Designing a minibinder against a Streptomyces mobilization protein

The target was a mobilization protein from Streptomyces, or possibly one domain of it: MAAALGRCGMRWPIVSRRRYETDLAAAKAETDRQRELRVKAEKGEATARFNRQQVLEQNASLDEKYADVCIVNEHLTDDLTKARERIAQYGVRRTVPDVLEEHDVHRKALADALGPQKRHLNWDQLIAEAARLNAAATEWMTECQAHATRADRLQRRLDDSLGLNTSQVEDGRYWQQTRHDTKGVAL

The starting minibinder was: GEEDLDEDDKRLISIFFSLIKAAKVLSKLYKFSGNPGLKPIIEALEQHIYDVYEVMKEEAKKK

Computed backbone of the complex, before any changes:
Amino acid sequence: MAAALGRCGMRWPIVSRRRYETDLAAAKAETDRQRELRVKAEKGEATARFNRQQVLEQNASLDEKYADVCIVNEHLTDDLTKARERIAQYGVRRTVPDVLEEHDVHRKALADALGPQKRHLNWDQLIAEAARLNAAATEWMTECQAHATRADRLQRRLDDSLGLNTSQVEDGRYWQQTRHDTKGVAL
Amino acid sequence: GEEDLDEDDKRLISIFFSLIKAAKVLSKLYKFSGNPGLKPIIEALEQHIYDVYEVMKEEAKKK
Repeated sequence: MAAALGRCGMRWPIVSRRRYETDLAAAKAETDRQRELRVKAEKGEATARFNRQQVLEQNASLDEKYADVCIVNEHLTDDLTKARERIAQYGVRRTVPDVLEEHDVHRKALADALGPQKRHLNWDQLIAEAARLNAAATEWMTECQAHATRADRLQRRLDDSLGLNTSQVEDGRYWQQTRHDTKGVAL
Repeated sequence: GEEDLDEDDKRLISIFFSLIKAAKVLSKLYKFSGNPGLKPIIEALEQHIYDVYEVMKEEAKKK
């Protein structure tokens, strides 16, 4: 019984222990190799996804730049067309009747710019109205500056009486817009 | 002299000086108000002043 089965049972553990440990080590090595291949493939896939995303973002950025260039090109084409129209008008010899008719067109445009109820005014009256508006705007600006200065002095006196060390800009109207979009008359 | 000027010459001279006066006043008003509607008017008046001047030159040549 033991001799017939003993080669199966008792010797099997010794031979199968070395064989088993060898097979187990080989299986573990193959498992480790497959895991390394999966990790490498996962890193490669992540890199490819990152690179693909970078290309897509670059393509989107190029599309935006292209759209911007198309808008600029449309504006430049329109400006060129308007300039060519002005050059063509300049080349046409104007007559006295042409200039006199155009003079009234400009009068109406000026009247509309000064106010809709002023289209009945002649040139002298429109010039006087523009001068009056300019004088009124200048006077109002001067009054605003005087009020801002007075308010600043009063705030300083209040701060001094309260022991405060900080001055503040006291009137937002004093910061009224100052622009340099001024053109002289071309002669 | 002035007796050589016809009615069109007198009108053009009057228009020319009135336009220069208007452009000066409007430029001051534009500087203070910043009204965007005045800028194209001033530019158109500057071109109109030039056109009046060129017609005056051509009329003077005819004499």

All structures and effects described here are computational predictions, and none has been confirmed by experiment.

The first variant, R11V/F32K, was predicted to be strongly beneficial. On the binder's first helix, F32 had only grazed target N134 and T138, whereas K32 hydrogen-bonded to both and lay against target N134, A137 and M141. Lysine plausibly suits this mixed surface because it has a nonpolar stem and a polar tip. However, V11 loosened the contact with target L100 and the binder shifted, so the gain could not be assigned to either mutation. This variant became the parent.

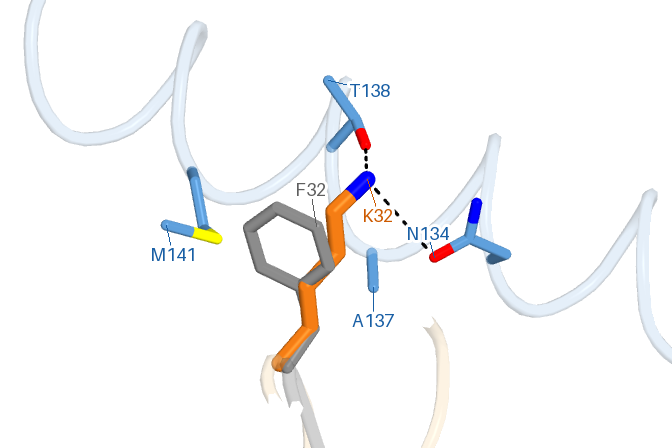
F32K is shown with target N134, A137, T138 and M141, with the old side chain gray, the new one orange and target residues blue. These views use one predicted model apiece and draw its polar contacts as dashes; the text counts only contacts that most of the models share.

I15N/L26W was predicted to be strongly deleterious. In the parent, I15 rested on target H103 and L26 on target L110, but the variant could not be placed on the target with confidence. Asparagine may have removed useful nonpolar surface, or tryptophan may have been too bulky.

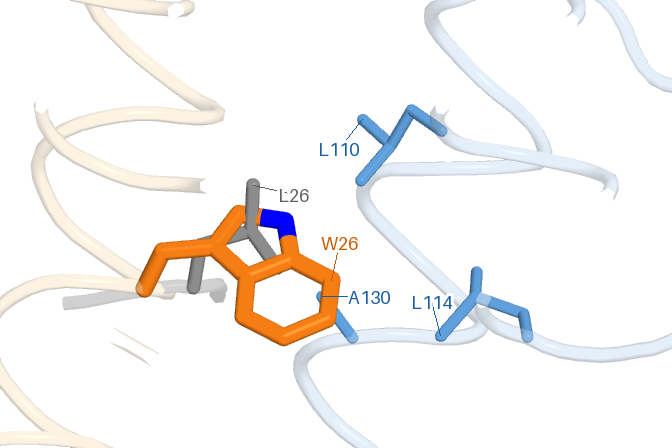
L26W is shown with target L110, L114 and A130.

The prediction for L26F/L29E/I41F was also strongly deleterious, and no reliable complex emerged. The original side chains, spread over both binder helices, had covered target A109, L110, A113, L133 and N134. Two aromatic rings could have crowded this largely nonpolar patch, and glutamate would be costly to bury there.

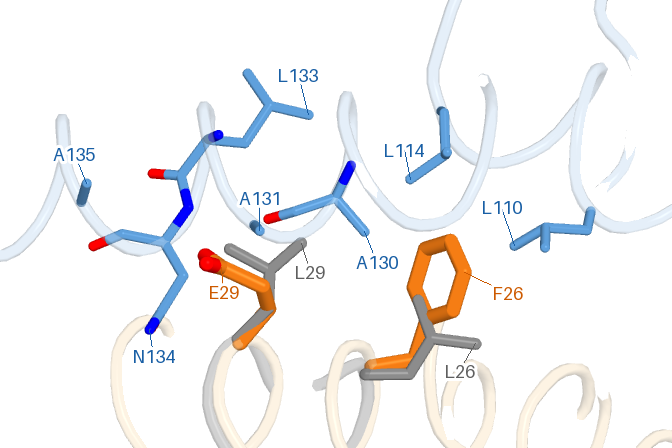
L29E and L26F are overlaid on the parent's pose, with target L110, L114, A130, A131, L133, N134 and A135.

S18Y/L29R was likewise predicted to be strongly deleterious, leaving the binder's position uncertain. The small S18 had sat at the edge of target D124 and I127, where tyrosine might not fit. Arginine again put a charge in place of the leucine that met target L133.

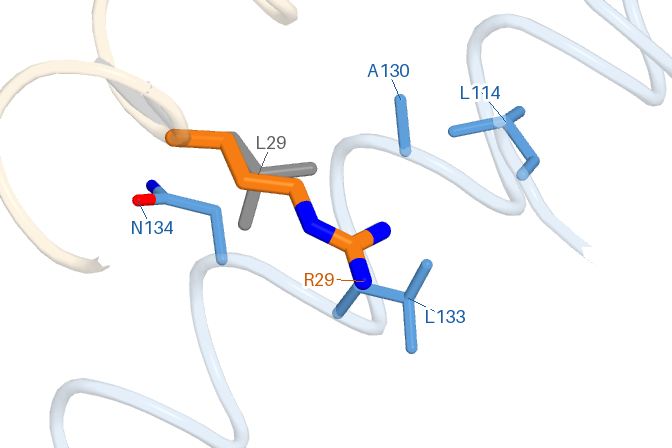
L29R is overlaid on the parent's pose, with target L114, A130, L133 and N134.

D8E/S18Q/D51N was predicted to be beneficial. Q18 reached farther than serine, hydrogen-bonding to target H103 and D124 and resting on target W123. On the second helix, N51 stayed against target R94, giving up a salt bridge but also removing a negative charge near target E102. E8 preserved the contact with target V96. Added hydrogen bonds and reduced repulsion may both have helped, and all three mutations passed into the new parent.

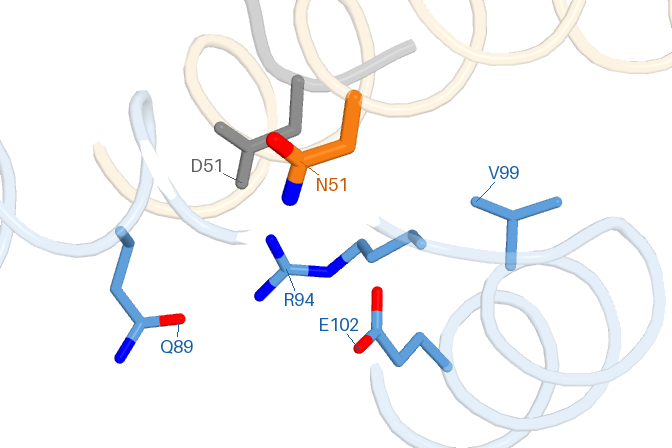
D51N is shown with target Q89, R94, V99 and E102.

A deleterious effect was predicted for A22G/Y50L. Without alanine's methyl group, binder position 22 nearly lost touch with target I127, and L50 did not keep the tyrosine's contact with target Y90. Glycine also tends to destabilize helices, making it a plausible cause.

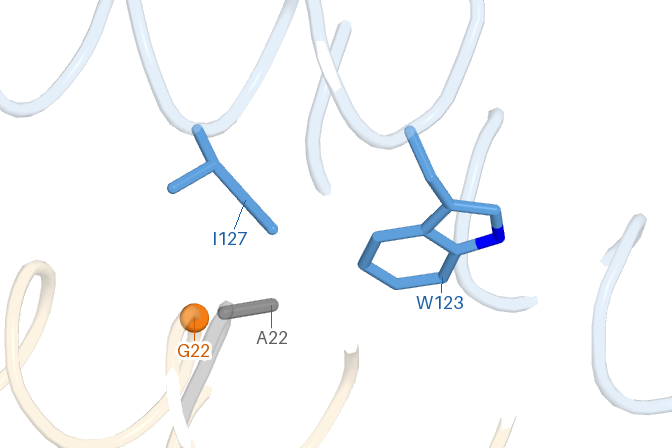
A22G is shown with target W123 and I127.

E43Y/H48N/Y50V was predicted to be strongly deleterious. H48 had lain against target E102, H103 and H106, with a hydrogen bond to H103. The shorter N48 retained only the H106 contact, and the binder shifted. Neither Y43 nor V50 engaged the target consistently. Asparagine may have lacked the reach needed here, although its effect was not isolated.

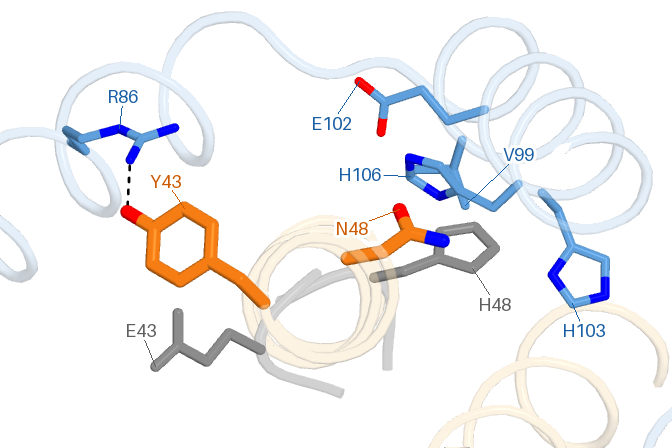
H48N and E43Y are shown with target R86, V99, E102, H103 and H106.

Q18L/I41V/N51D came out neutral in the prediction, so the parent stayed. L18 exchanged glutamine's hydrogen bonds for nonpolar contact with target W123 and I127. V41 held only target L110, losing A109 and A113, while D51 restored both the salt bridge to target R94 and the repulsion from target E102. Gains and losses may have balanced, and the hydrogen bonds at position 18 appeared dispensable.

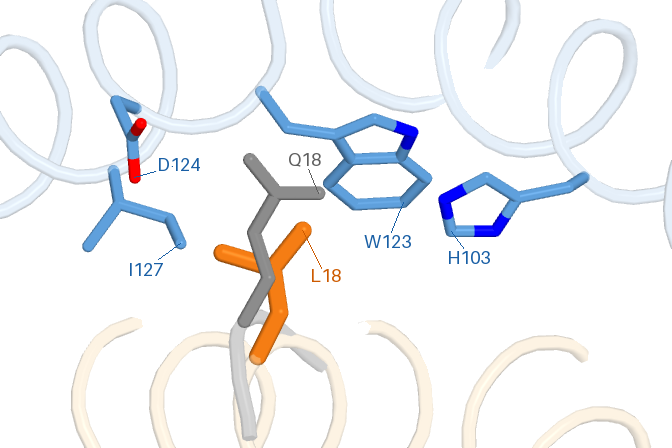
Q18L is shown with target H103, W123, D124 and I127.

V25W/Y50W was also predicted to be neutral. W25 kept valine's contacts with target A130 and A131 and extended to target N134, which binder L29 no longer touched. The small target alanines probably left room for the ring. W50 lost target Y90 at no evident cost. The parent was retained.

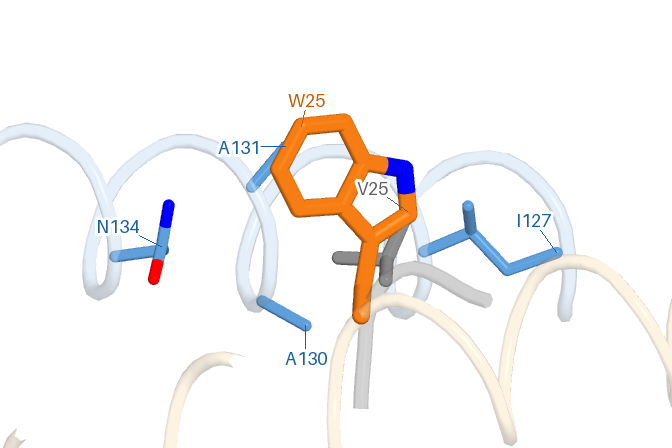
V25W is shown with target I127, A130, A131 and N134.

For K28Q/G37A/Y50A, the predicted effect was neutral, and nothing was carried forward. Q28 formed a hydrogen bond to target N134, which lysine had only brushed, and A37 came lightly against target A113. A50 made no lasting contact, and binder L45 lost target W123. Removing the tyrosine had again been tolerated, suggesting that the earlier setbacks involving position 50 owed more to the accompanying mutations.

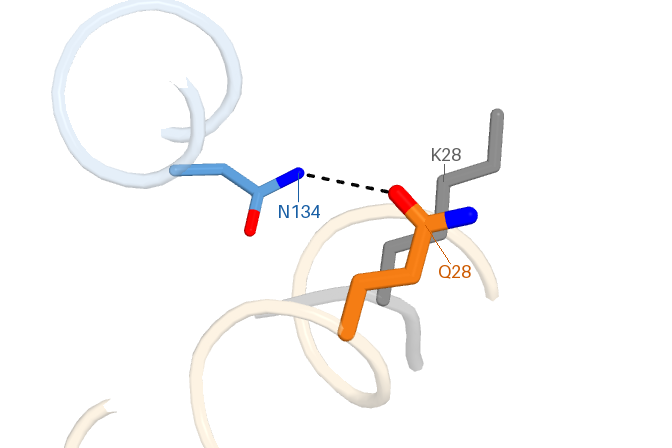
K28Q is shown with target N134.

L29K/K32H was predicted to be strongly deleterious, with no dependable placement of the binder. It replaced both the leucine against target L133 and the lysine that bonded to target N134 and T138. Glutamate, arginine and lysine at position 29 had now each accompanied this result. That suggested a need for a nonpolar residue, although none was tested alone.

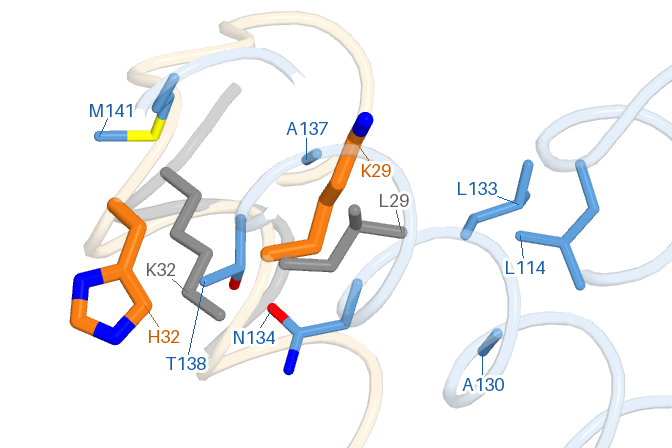
K32H and L29K are overlaid on the parent's pose, with target L114, A130, L133, N134, A137, T138 and M141.

The variant K28F/N51E/E59Q was predicted to be deleterious. F28 only skimmed target N134, as lysine had, and Q59 stayed on target V96. E51 made a salt bridge to target R94 but brought negative charge near target E102. Elsewhere, binder L45 lost target W123 and binder V55 lost target V96. Because aspartate at position 51 had been tolerated, charge alone did not explain the result.

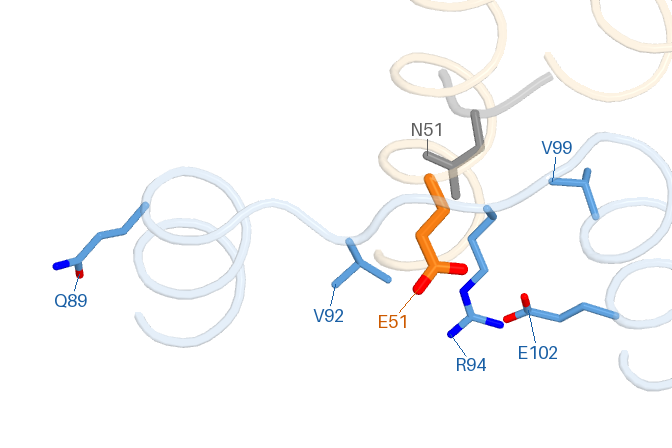
N51E is shown with target Q89, V92, R94, V99 and E102.

S14R/V25I/H48Q was predicted to be beneficial and became the parent. I25 added target N134 to the contacts with target A130 and A131. Q48 hydrogen-bonded to target E102 instead of H103 and still lay against target H106, perhaps because glutamine reaches farther than asparagine. R14, like serine, formed no persistent contact. Binder L12 and I15 gained target V99, while contacts with target V96, A113 and W123 thinned elsewhere. No single mutation could be credited.

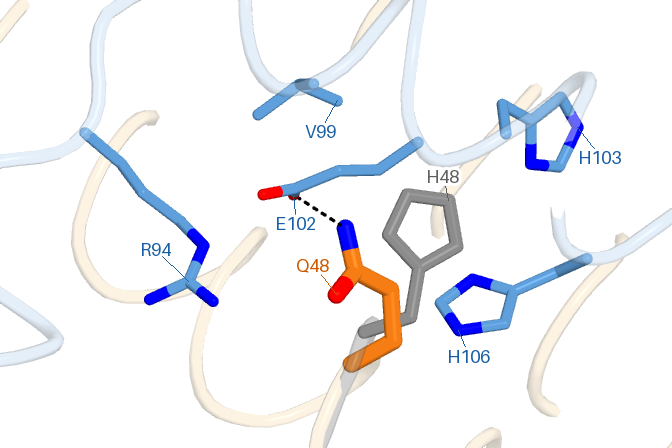
H48Q is shown with target R94, V99, E102, H103 and H106.

A neutral effect was predicted for I15V/K28E/Q48H, leaving the parent in place. V15 kept target H103 but lost V99, and E28 hydrogen-bonded to target N134. H48 gave up the bond to target E102 and recovered the one to H103. Histidine and glutamine thus both seemed workable at position 48, each with its own partner.

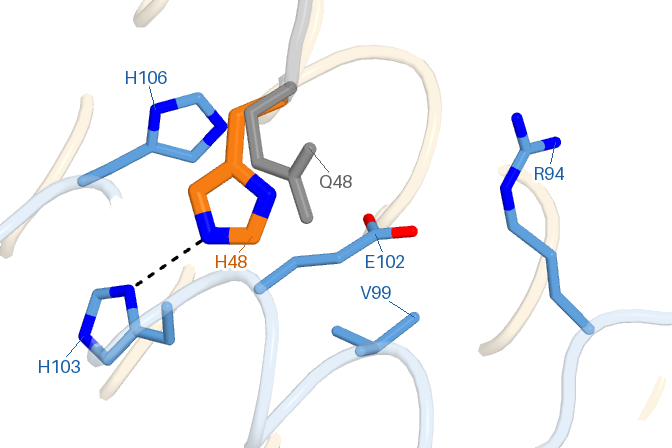
Q48H is shown with target R94, V99, E102, H103 and H106.

K32A/L45F/Y50F was predicted to be neutral and was not kept. A32 lost lysine's hydrogen bonds and touched only target A137. F45 spread beyond leucine's contact with target H106 onto L110 and W123, while binder I41 moved from target A109 and L110 to A113. Position 50 remained off the interface. The broader packing of F45 may have offset the loss of lysine, or those hydrogen bonds may have mattered less than they first appeared to.

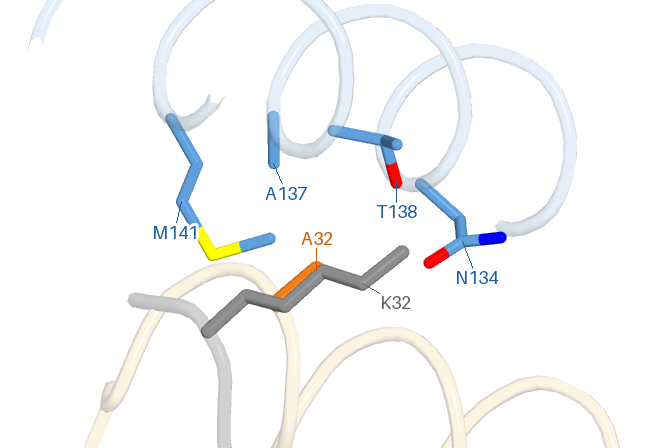
K32A is shown with target N134, A137, T138 and M141.

With D4M/I41L, the prediction was again neutral, and the parent stayed. Binder position 4, in a loop, had no regular target contact with either residue. L41 covered target A109 and L110 just as isoleucine had, consistent with a site that accepts similar aliphatic side chains.

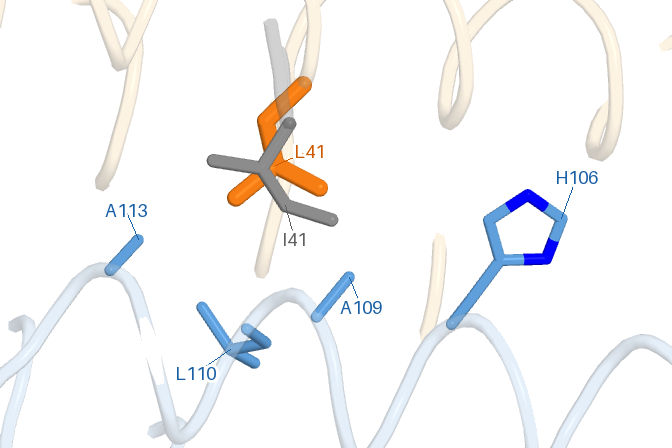
I41L is shown with target H106, A109, L110 and A113.

E8Y/Q18I/V55Y was predicted to be strongly deleterious. The binder adopted a different pose. Y8 met target W140, C144 and H147 instead of V96, and Y55 met target M141 and C144 instead of R94 and V99. I18 lost glutamine's hydrogen bonds and merely brushed target A113 and L133. Since leucine had been tolerated at position 18, the bulky tyrosines may have been the larger problem.

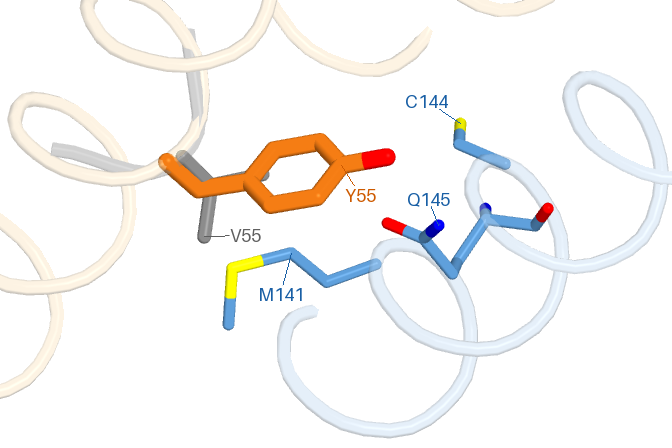
V55Y is shown with target M141, C144 and Q145, with the parent overlaid on the new pose.

The best design overall combined R11V/F32K, D8E/S18Q/D51N and S14R/V25I/H48Q. It had a confidently modelled interface and was predicted to be much better than the start.

Its sequence was: GEEDLDEEDKVLIRIFFQLIKAAKILSKLYKKSGNPGLKPIIEALEQQIYNVYEVMKEEAKKK

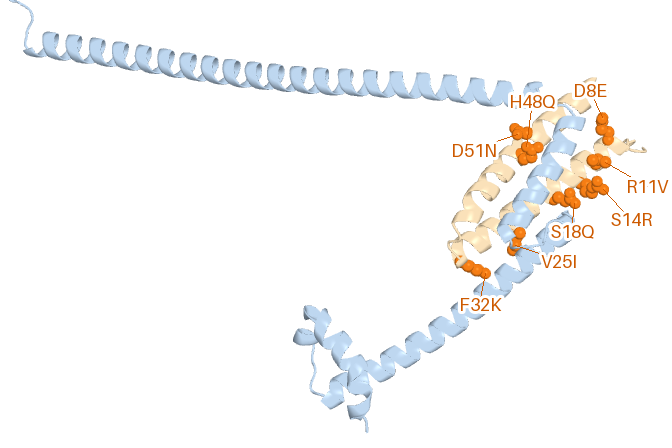
The final complex is shown with the target pale blue, the binder pale orange and side chains that differ from the start as orange spheres.

For this target, the predictions favored a largely aliphatic core on two binder helices. Binder L12, I15, V52 and V55 gathered around target V99, L19 met target H103 and W123, and A22 met target I127. L26 and I41 covered target L110, and L29 covered target L133. Positions 25 and 45 had room for larger nonpolar residues, against target A130 and A131 and against target H106, respectively.

Around this core, the predictions favored polar side chains with enough reach: glutamine at 18 for target H103 and D124, lysine at 32 for target N134 and T138, and glutamine or histidine at 48 for target E102 or H103. Uncharged asparagine at 51 suited the space between target R94 and E102. Positions 18, 32 and 51 tolerated some alternatives, and positions 28 and 50 offered little to gain.

The predictions argued against charge at 29, aromatic bulk at 26 and 41, glycine at 22, asparagine at 15 or 48, and tyrosine at 8, 18 or 55. Each appeared only alongside other mutations, so these cautions remain inferences.